The starting design is a 67-residue minibinder with three helices. It rests mainly through its first and third helices against its target, a DinB-like domain-containing protein from Paenibacillus. Every structure and outcome described here is computed, and none has been measured.

Target sequence: MSDLFIFGLFERTRKSILGYTAELTPEQRSIVPTGFNNNIHWQLGHIMVVTDMILFGFSGKSGEVPAEYKTFFGPGTKPADWTTEAPAWEELLDLFAKQTHLVRETFAGQINEPVVNKENFAKADTIGDLLELNTMHESSHSGMVNAMSKLVKQA

Starting binder sequence: SNVSVTKEFFREKILALIEIKGKLPPEDSTETKFQKFKNYVSKKFNVEVDTKESKETLKMIFLLFLN

Modelled complex:
Amino acid sequence: MSDLFIFGLFERTRKSILGYTAELTPEQRSIVPTGFNNNIHWQLGHIMVVTDMILFGFSGKSGEVPAEYKTFFGPGTKPADWTTEAPAWEELLDLFAKQTHLVRETFAGQINEPVVNKENFAKADTIGDLLELNTMHESSHSGMVNAMSKLVKQA
Amino acid sequence: SNVSVTKEFFREKILALIEIKGKLPPEDSTETKFQKFKNYVSKKFNVEVDTKESKETLKMIFLLFLN
């Protein structure tokens, strides 16, 4: 994968996610649609937390995602288990936009660089391997968000 | 017996999840879906997925791409 393709795909995927969710109310974002275990509020946080873990965490670089977000949005979490109020949607949107820029700023030109943490769960060898995994994950969730947004608009 | 968790193992099991995910009944619990995924991997690759590392790897794949 070229640098132009992988960062372009990442950024366009994020633009699509924002577009799918732009007109949703707080109530709509909180609905857990039939067949899903989570809601759109969780999805945005999850995409952000997993990007932070995969790209910044395994590369030994400082991400800007607050450590407590993992409790709400990390792998294996769901809204039904929340015991306190999750970070607000508007806070997530601000950090999501900042993270999108930070990913390109941090990793452009580095796709062939070795991963610092060799004990990463994917056994990734290079930054490019991490970008590939993260893009697959985020694209999968983008498809889920697209479907969920249609379902909650019809409720 | 079990296989070593490598990059190839990880990527191969993502593909296995993609193959089965549309066949998992939506009414199944998350745990039931995971057990079906694990059983599918064991059968397809003729391996046991019962070490801590291999189970954790499959669980992470499942949580990232199905949930």

On binder helix 1, Lys7 and Arg11 pair with an acidic patch formed by target Asp125, Asp129 and Glu132. On helix 3, Met60, Leu63, Leu64 and Phe65 cover a surface that includes target Pro75, Phe121, Met136 and His137. Binder Val5 and Glu53 both meet target Lys123. Each step swaps binder residues in the working design, the best variant so far.

Step 1 makes the swap Phe10→Tyr in helix 1, where the phenyl ring lies against target Phe121, Ala122 and Leu133. Predicted engagement of the target wanes, and Phe10 stays. The variant cannot be placed reliably, but a hydroxyl plausibly suits these nonpolar neighbors poorly.

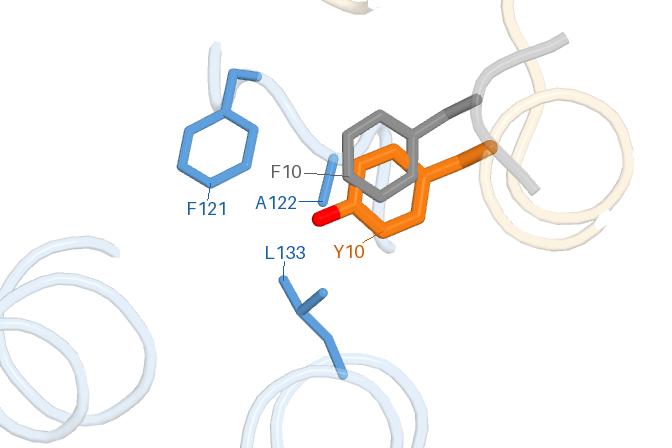
Phe10→Tyr is shown with the old side chain in gray, the new one in orange, and target Phe121, Ala122 and Leu133 in blue. In every panel, a dashed line is a polar contact in that particular model; the text follows the consensus of the predictions, so the two can differ.

Step 2, Phe65→Leu, replaces a helix 3 ring that contacts target Leu133, Met136 and His137. When it is introduced, predicted binding declines sharply. No dependable bound arrangement emerges. Leucine is also hydrophobic, so the size or flat face of the ring probably matters.

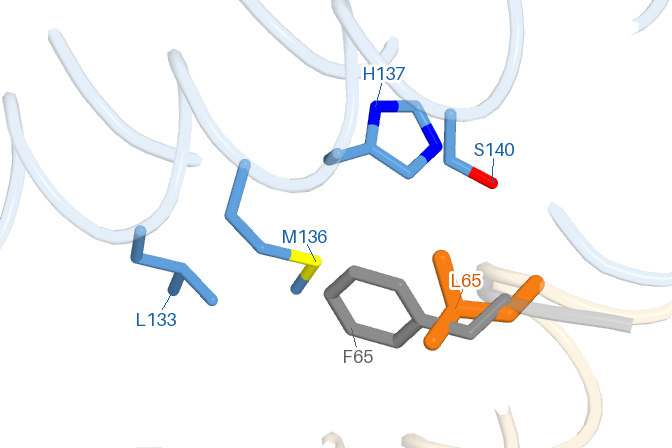
Phe65→Leu is shown with target Leu133, Met136, His137 and Ser140.

Step 3 models Thr6→Asp in the loop before helix 1, where threonine only grazes target Lys123. The swap appears to impair computed binding and is dropped. Asp6 finds no stable partner, binder Lys7 leaves target Lys123, and binder Thr30 loses its hydrogen bond to target Asn37. Repulsion from the target's acidic patch may be responsible.

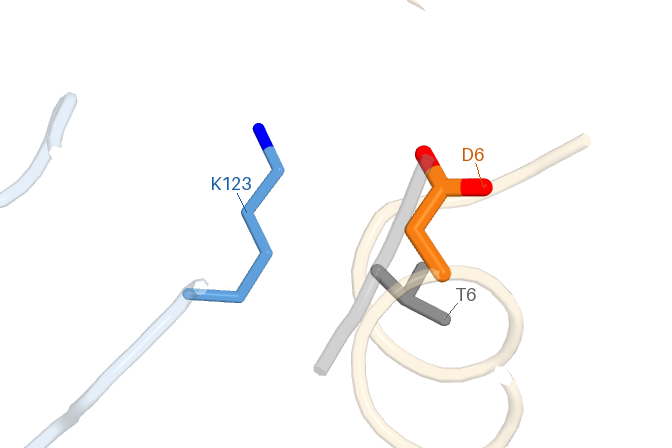
Thr6→Asp is shown beside target Lys123.

Step 4, Phe10→Val, removes the ring lying against target Phe121, Ala122 and Leu133. It leaves the predicted hold on the target tighter, and Val10 enters the working design. Valine touches only Ala122 of the three, while binder Leu64 gains contact with target Pro75 and binder Thr30 releases target Asn37. A smaller nonpolar residue may let helix 3 seat better.

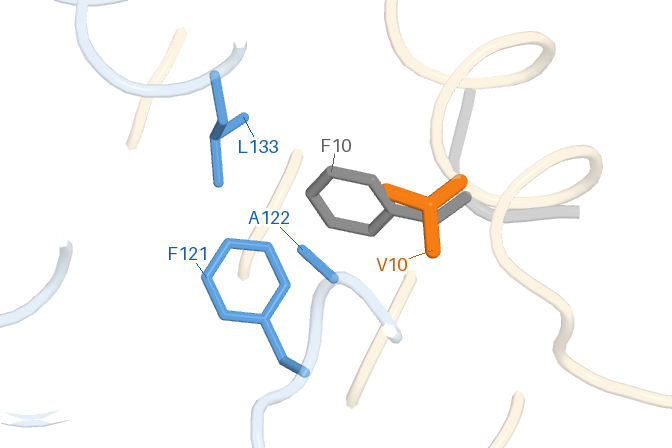
Phe10→Val is shown with target Phe121, Ala122 and Leu133.

Step 5, Lys7→Arg, alters a lysine that forms salt bridges with target Asp125 and Asp129 and leans on target Lys123 and Asp129. The predicted interface is likely worse than the working design's, so lysine stays. Arginine keeps both bridges but loses the packing, despite gains elsewhere by binder Ile14 and Asn67. Its broader tip may fit less snugly.

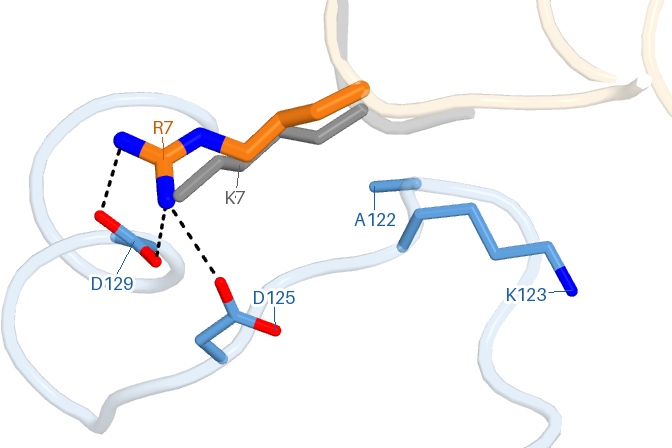
Lys7→Arg is shown with target Lys123, Asp125 and Asp129.

Step 6, Thr6→Glu, returns to the threonine that brushes target Lys123. Predicted engagement wanes steeply. Glu6 is just as peripheral, while binder Val5 loses target Lys123 and binder Ile14 reaches target Met136. As with aspartate, negative charge near the target's acidic patch is a plausible cause.

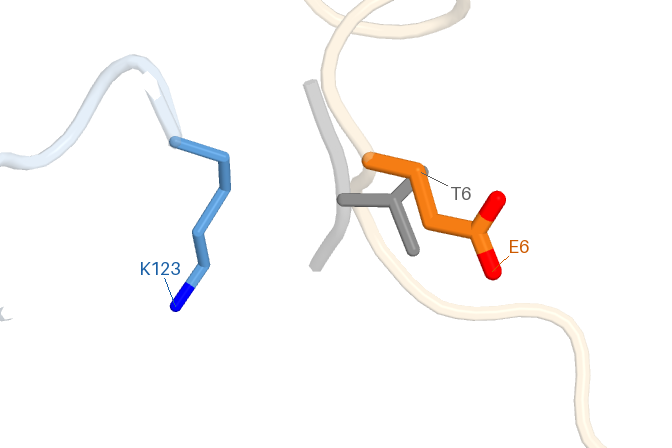
Thr6→Glu is shown beside target Lys123.

Step 7 is Leu64→Asn. The leucine nestles among target Val50, Pro75, Phe121 and His137, with backbone hydrogen bonds to target His137 and His141. With asparagine in place, modeled binding declines greatly. Packing against Val50 and His137 disappears, as does the His141 bond, and binder Met60 and Leu63 each lose a contact. Burying a polar amide in this largely nonpolar pocket is probably costly.

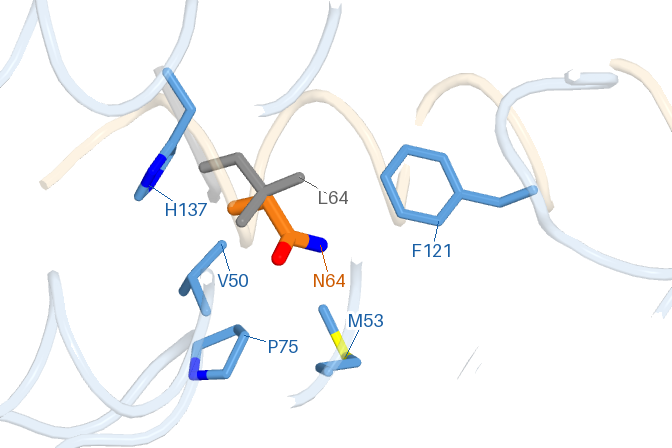
Leu64→Asn is shown with target Val50, Met53, Pro75, Phe121 and His137.

Step 8 models Lys7→Arg with Leu64→Ala, changing both the lysine at the target's acidic patch and the leucine in its pocket. The pair appears to impair predicted binding severely. No trustworthy placement results. Arginine is already unfavorable alone, and shortening the leucine may add to that cost.

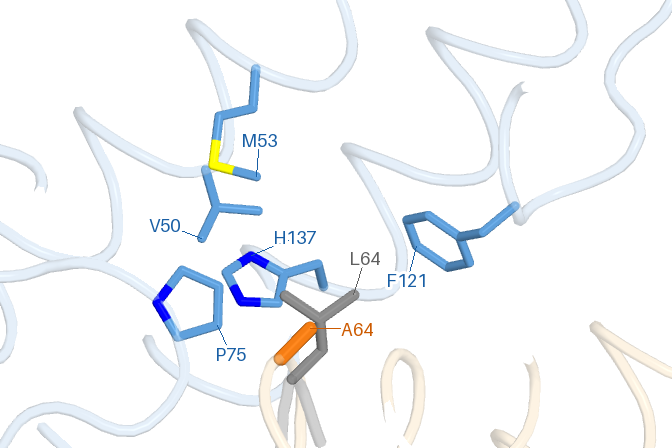
Leu64→Ala, one of the two swaps, is shown with target Val50, Met53, Pro75, Phe121 and His137.

Step 9, Val10→Glu, replaces the valine resting on target Ala122. It leaves the predicted hold far looser, with no well-defined complex. Taken with phenylalanine and tyrosine, this suggests that the position prefers a side chain both compact and nonpolar.

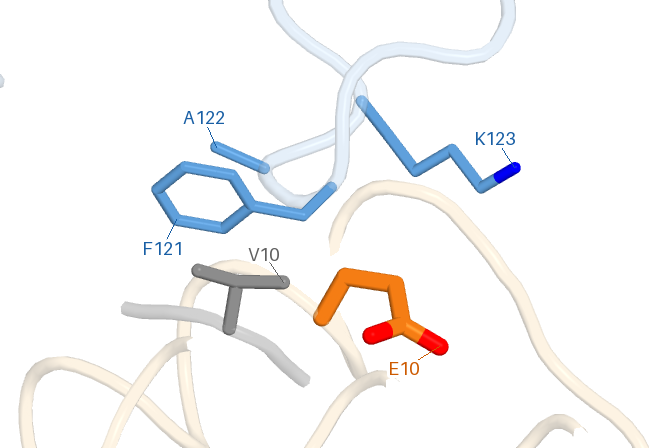
Val10→Glu is shown with target Phe121, Ala122 and Lys123.

Step 10, Asn67→Phe, changes the binder's C-terminal residue, which now makes a backbone hydrogen bond to target Gln43. The computed interface is about equal to the working design's, and Asn67 stays. Phenylalanine keeps that bond and adds contact with target Asn37, which may count for little at a mobile chain end.

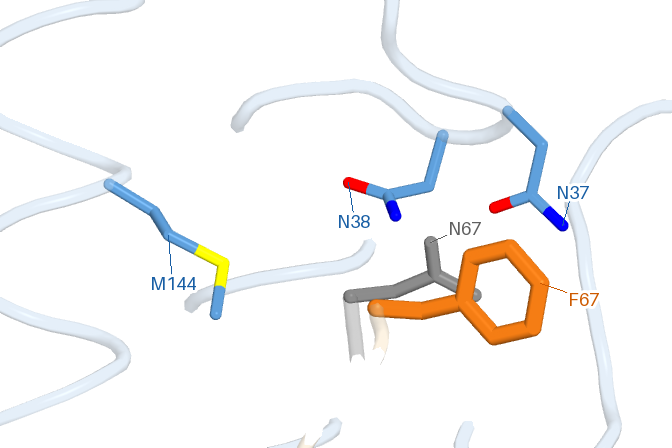
Asn67→Phe is shown with target Asn37, Asn38 and Met144.

Step 11, Lys21→Arg, concerns a helix 1 lysine that scarcely reaches target Ser140 and Met144. Predicted engagement intensifies greatly, and Arg21 is carried forward. It forms a hydrogen bond to Ser140, probably helped by its longer reach and multiple donors. Binder Ile14 also settles on target Met136, and binder Asn67 trades target Gln43 for Gly35 and Phe36.

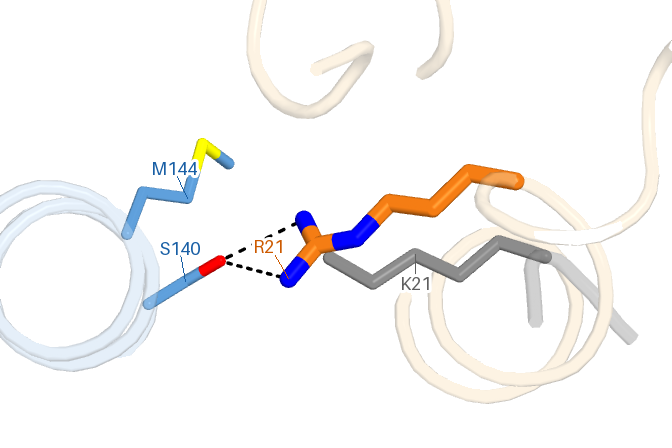
Lys21→Arg is shown with target Ser140 and Met144.

Step 12, Met60→Ile, replaces a helix 3 methionine spanning target Pro75 and Phe121. Predicted binding holds about steady, and Met60 is retained. Isoleucine touches only Phe121, suggesting that this position's contact with Pro75 is dispensable.

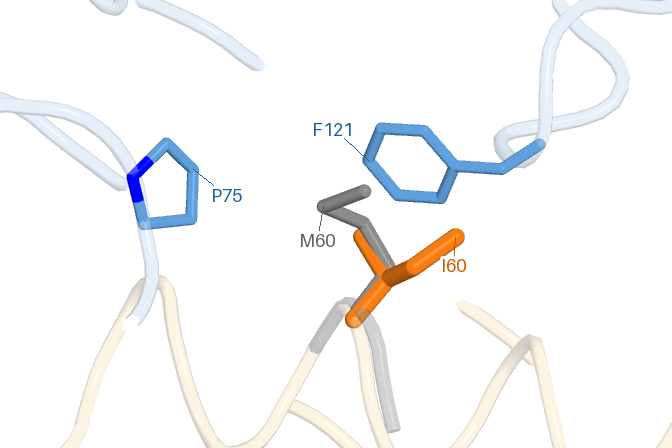
Met60→Ile is shown with target Pro75 and Phe121.

Step 13 models Leu15→Val with Phe65→Val. Leu15, in helix 1, skims target Met136, while Phe65 now lies on target Met136, His137 and Ser140. Computed binding appears heavily impaired, and the binder's position is too uncertain to assign contacts. Loss of the ring is a likely contributor given step 2, though the two swaps are not separated.

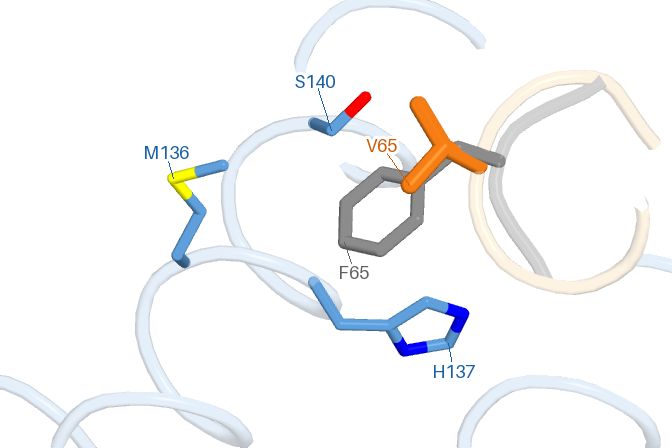
Phe65→Val, one of the two swaps, is shown with target Met136, His137 and Ser140.

Step 14, Lys7→Val, replaces the lysine that bridges target Asp125 and Asp129 and lies along target Lys123. It leaves the expected hold much looser. Valine keeps only the Lys123 contact, so the missing salt bridges probably account for much of the loss.

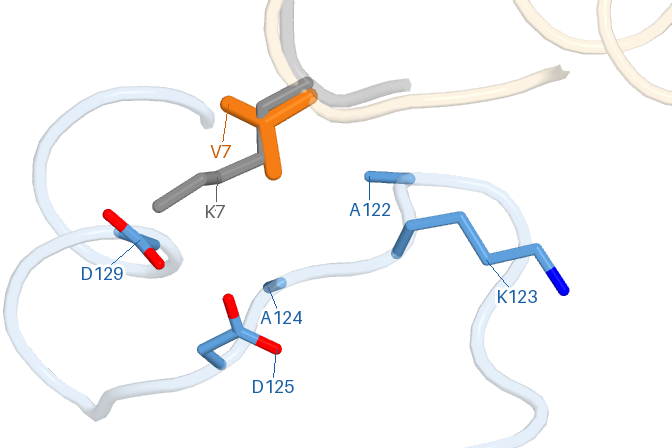
Lys7→Val is shown with target Lys123, Asp125 and Asp129.

Step 15 applies Leu64→Ala alone, at the leucine enclosed by target Val50, Pro75, Phe121 and His137. The modeled interface is likely worse than the working design's. Both backbone hydrogen bonds survive and another forms to target His46, but the side-chain packing vanishes. Backbone bonding apparently cannot compensate for an unfilled pocket.

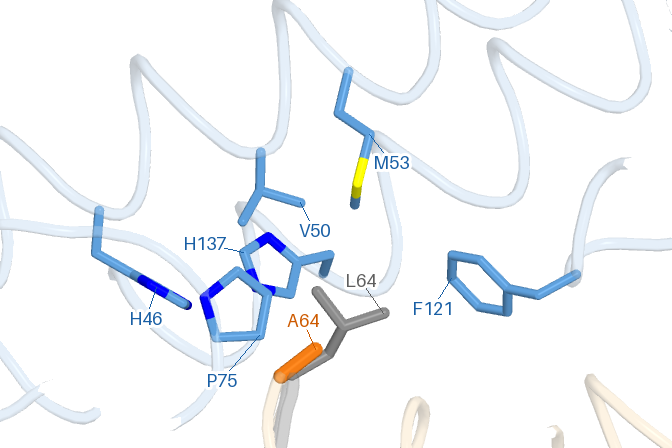
Leu64→Ala is shown with target His46, Val50, Pro75, Phe121 and His137.

Step 16 combines Lys13→Ala in helix 1 with Phe62→Leu in helix 3, where neither original residue touches the target consistently. Predicted engagement intensifies, and both swaps join the working design. The new residues also lack lasting contacts. Elsewhere, binder Leu15 gains target Met136 and binder Pro26 gains target Gly35 and Asn37, while binder Arg11 loses both salt bridges and Asn67 its bond to target Gly35. The effect seems indirect and cannot be assigned to either swap.

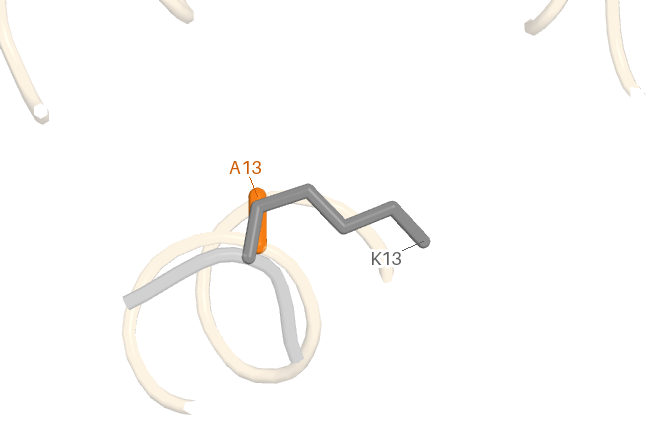
Lys13→Ala is shown, with no target residue near enough to draw.

Step 17, Pro26→Ala, changes a loop proline that rests on target Gly35 and makes a backbone hydrogen bond to target Asn37. Modeled binding holds roughly steady, and Pro26 stays. Alanine preserves both contacts, suggesting that neither needs the proline ring, and binder Leu64 adds a backbone bond to target His46.

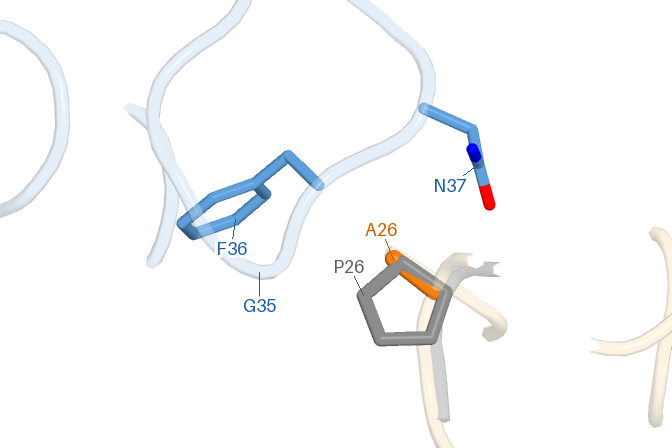
Pro26→Ala is shown with target Gly35, Phe36 and Asn37.

Step 18 models Leu64→Tyr with Phe65→Thr, replacing the pocket leucine and the ring on target Met136, His137 and Ser140. The pair appears to impair predicted binding greatly. Tyr64 reaches additional target residues, Met53 and Ile54, but loses the backbone bond to target His141, and Thr65 only grazes target His137 and His141. Binder Arg11 regains its salt bridges, while Pro26, Met60 and Leu63 each lose a contact. The missing ring, crowding by tyrosine, or both could be responsible.

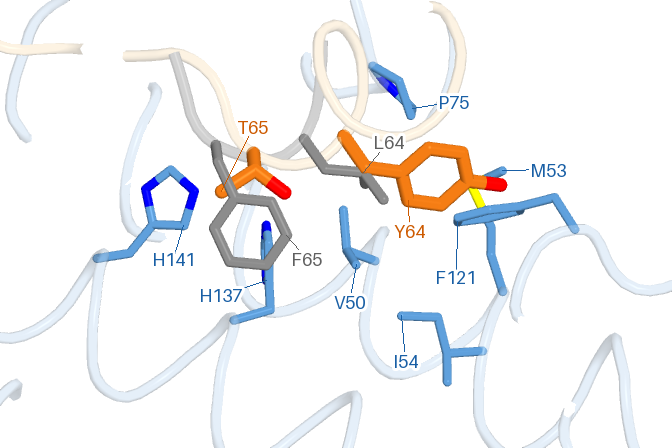
Leu64→Tyr and Phe65→Thr are shown with target Val50, Met53, Ile54, His137 and His141.

Step 19 pairs Pro26→Ala, beside target Gly35 and Asn37, with Asn39→Asp, at a helix 2 position without a regular target partner. The predicted hold is left about as it was, and neither swap is kept. Contacts change as in step 17, and Asp39 remains unengaged, which may explain why its charge is tolerated.

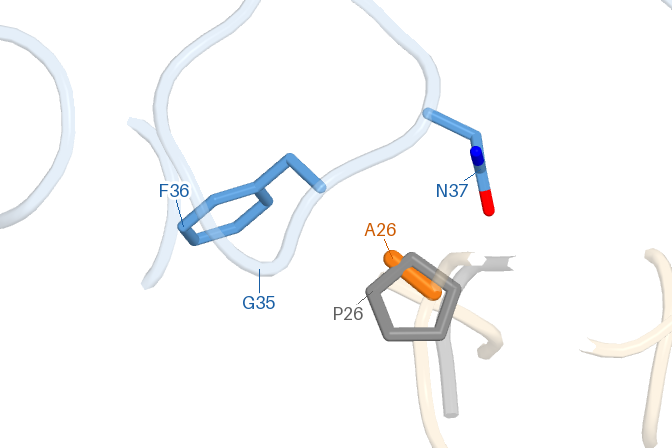
Pro26→Ala, one of the two swaps, is shown with target Gly35, Phe36 and Asn37.

The best design overall carries Phe10→Val, Lys13→Ala, Lys21→Arg and Phe62→Leu. It is predicted to bind far better than the start, and its interface is modeled with confidence.

Final binder sequence: SNVSVTKEFVREAILALIEIRGKLPPEDSTETKFQKFKNYVSKKFNVEVDTKESKETLKMILLLFLN

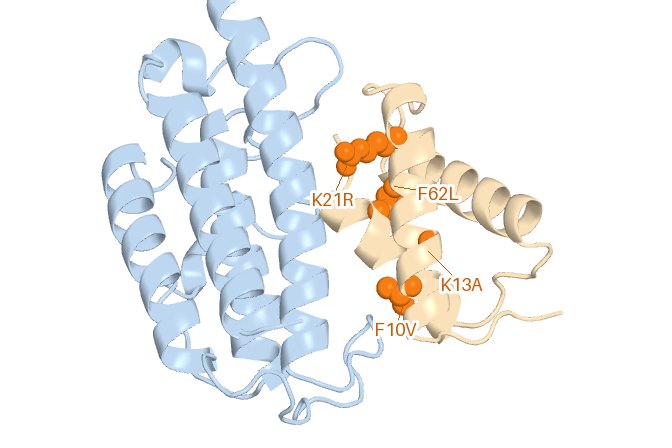
The final complex is shown with the target in pale blue, the binder in pale orange, and side chains that differ from the start as orange spheres.

Against this target, the predictions favor a hydrophobic anchor on binder helix 3. Leu64 fills the pocket at target Val50, Pro75 and Phe121 while its backbone bonds to target His137 and His141, and aromatic Phe65 covers target Met136 and His137. On helix 1 they favor Lys7 for target Asp125 and Asp129, a compact nonpolar residue at position 10 for target Ala122, and Arg21 to reach target Ser140. Binder Ala13 and Leu62 are favored as a pair, and positions 26, 39, 60 and 67 tolerate the swaps tried. The predictions argue against acidic residues at binder positions 6 and 10, an aromatic ring at 10, arginine or valine at 7, a small or polar residue at 64, and removal of the ring at 65.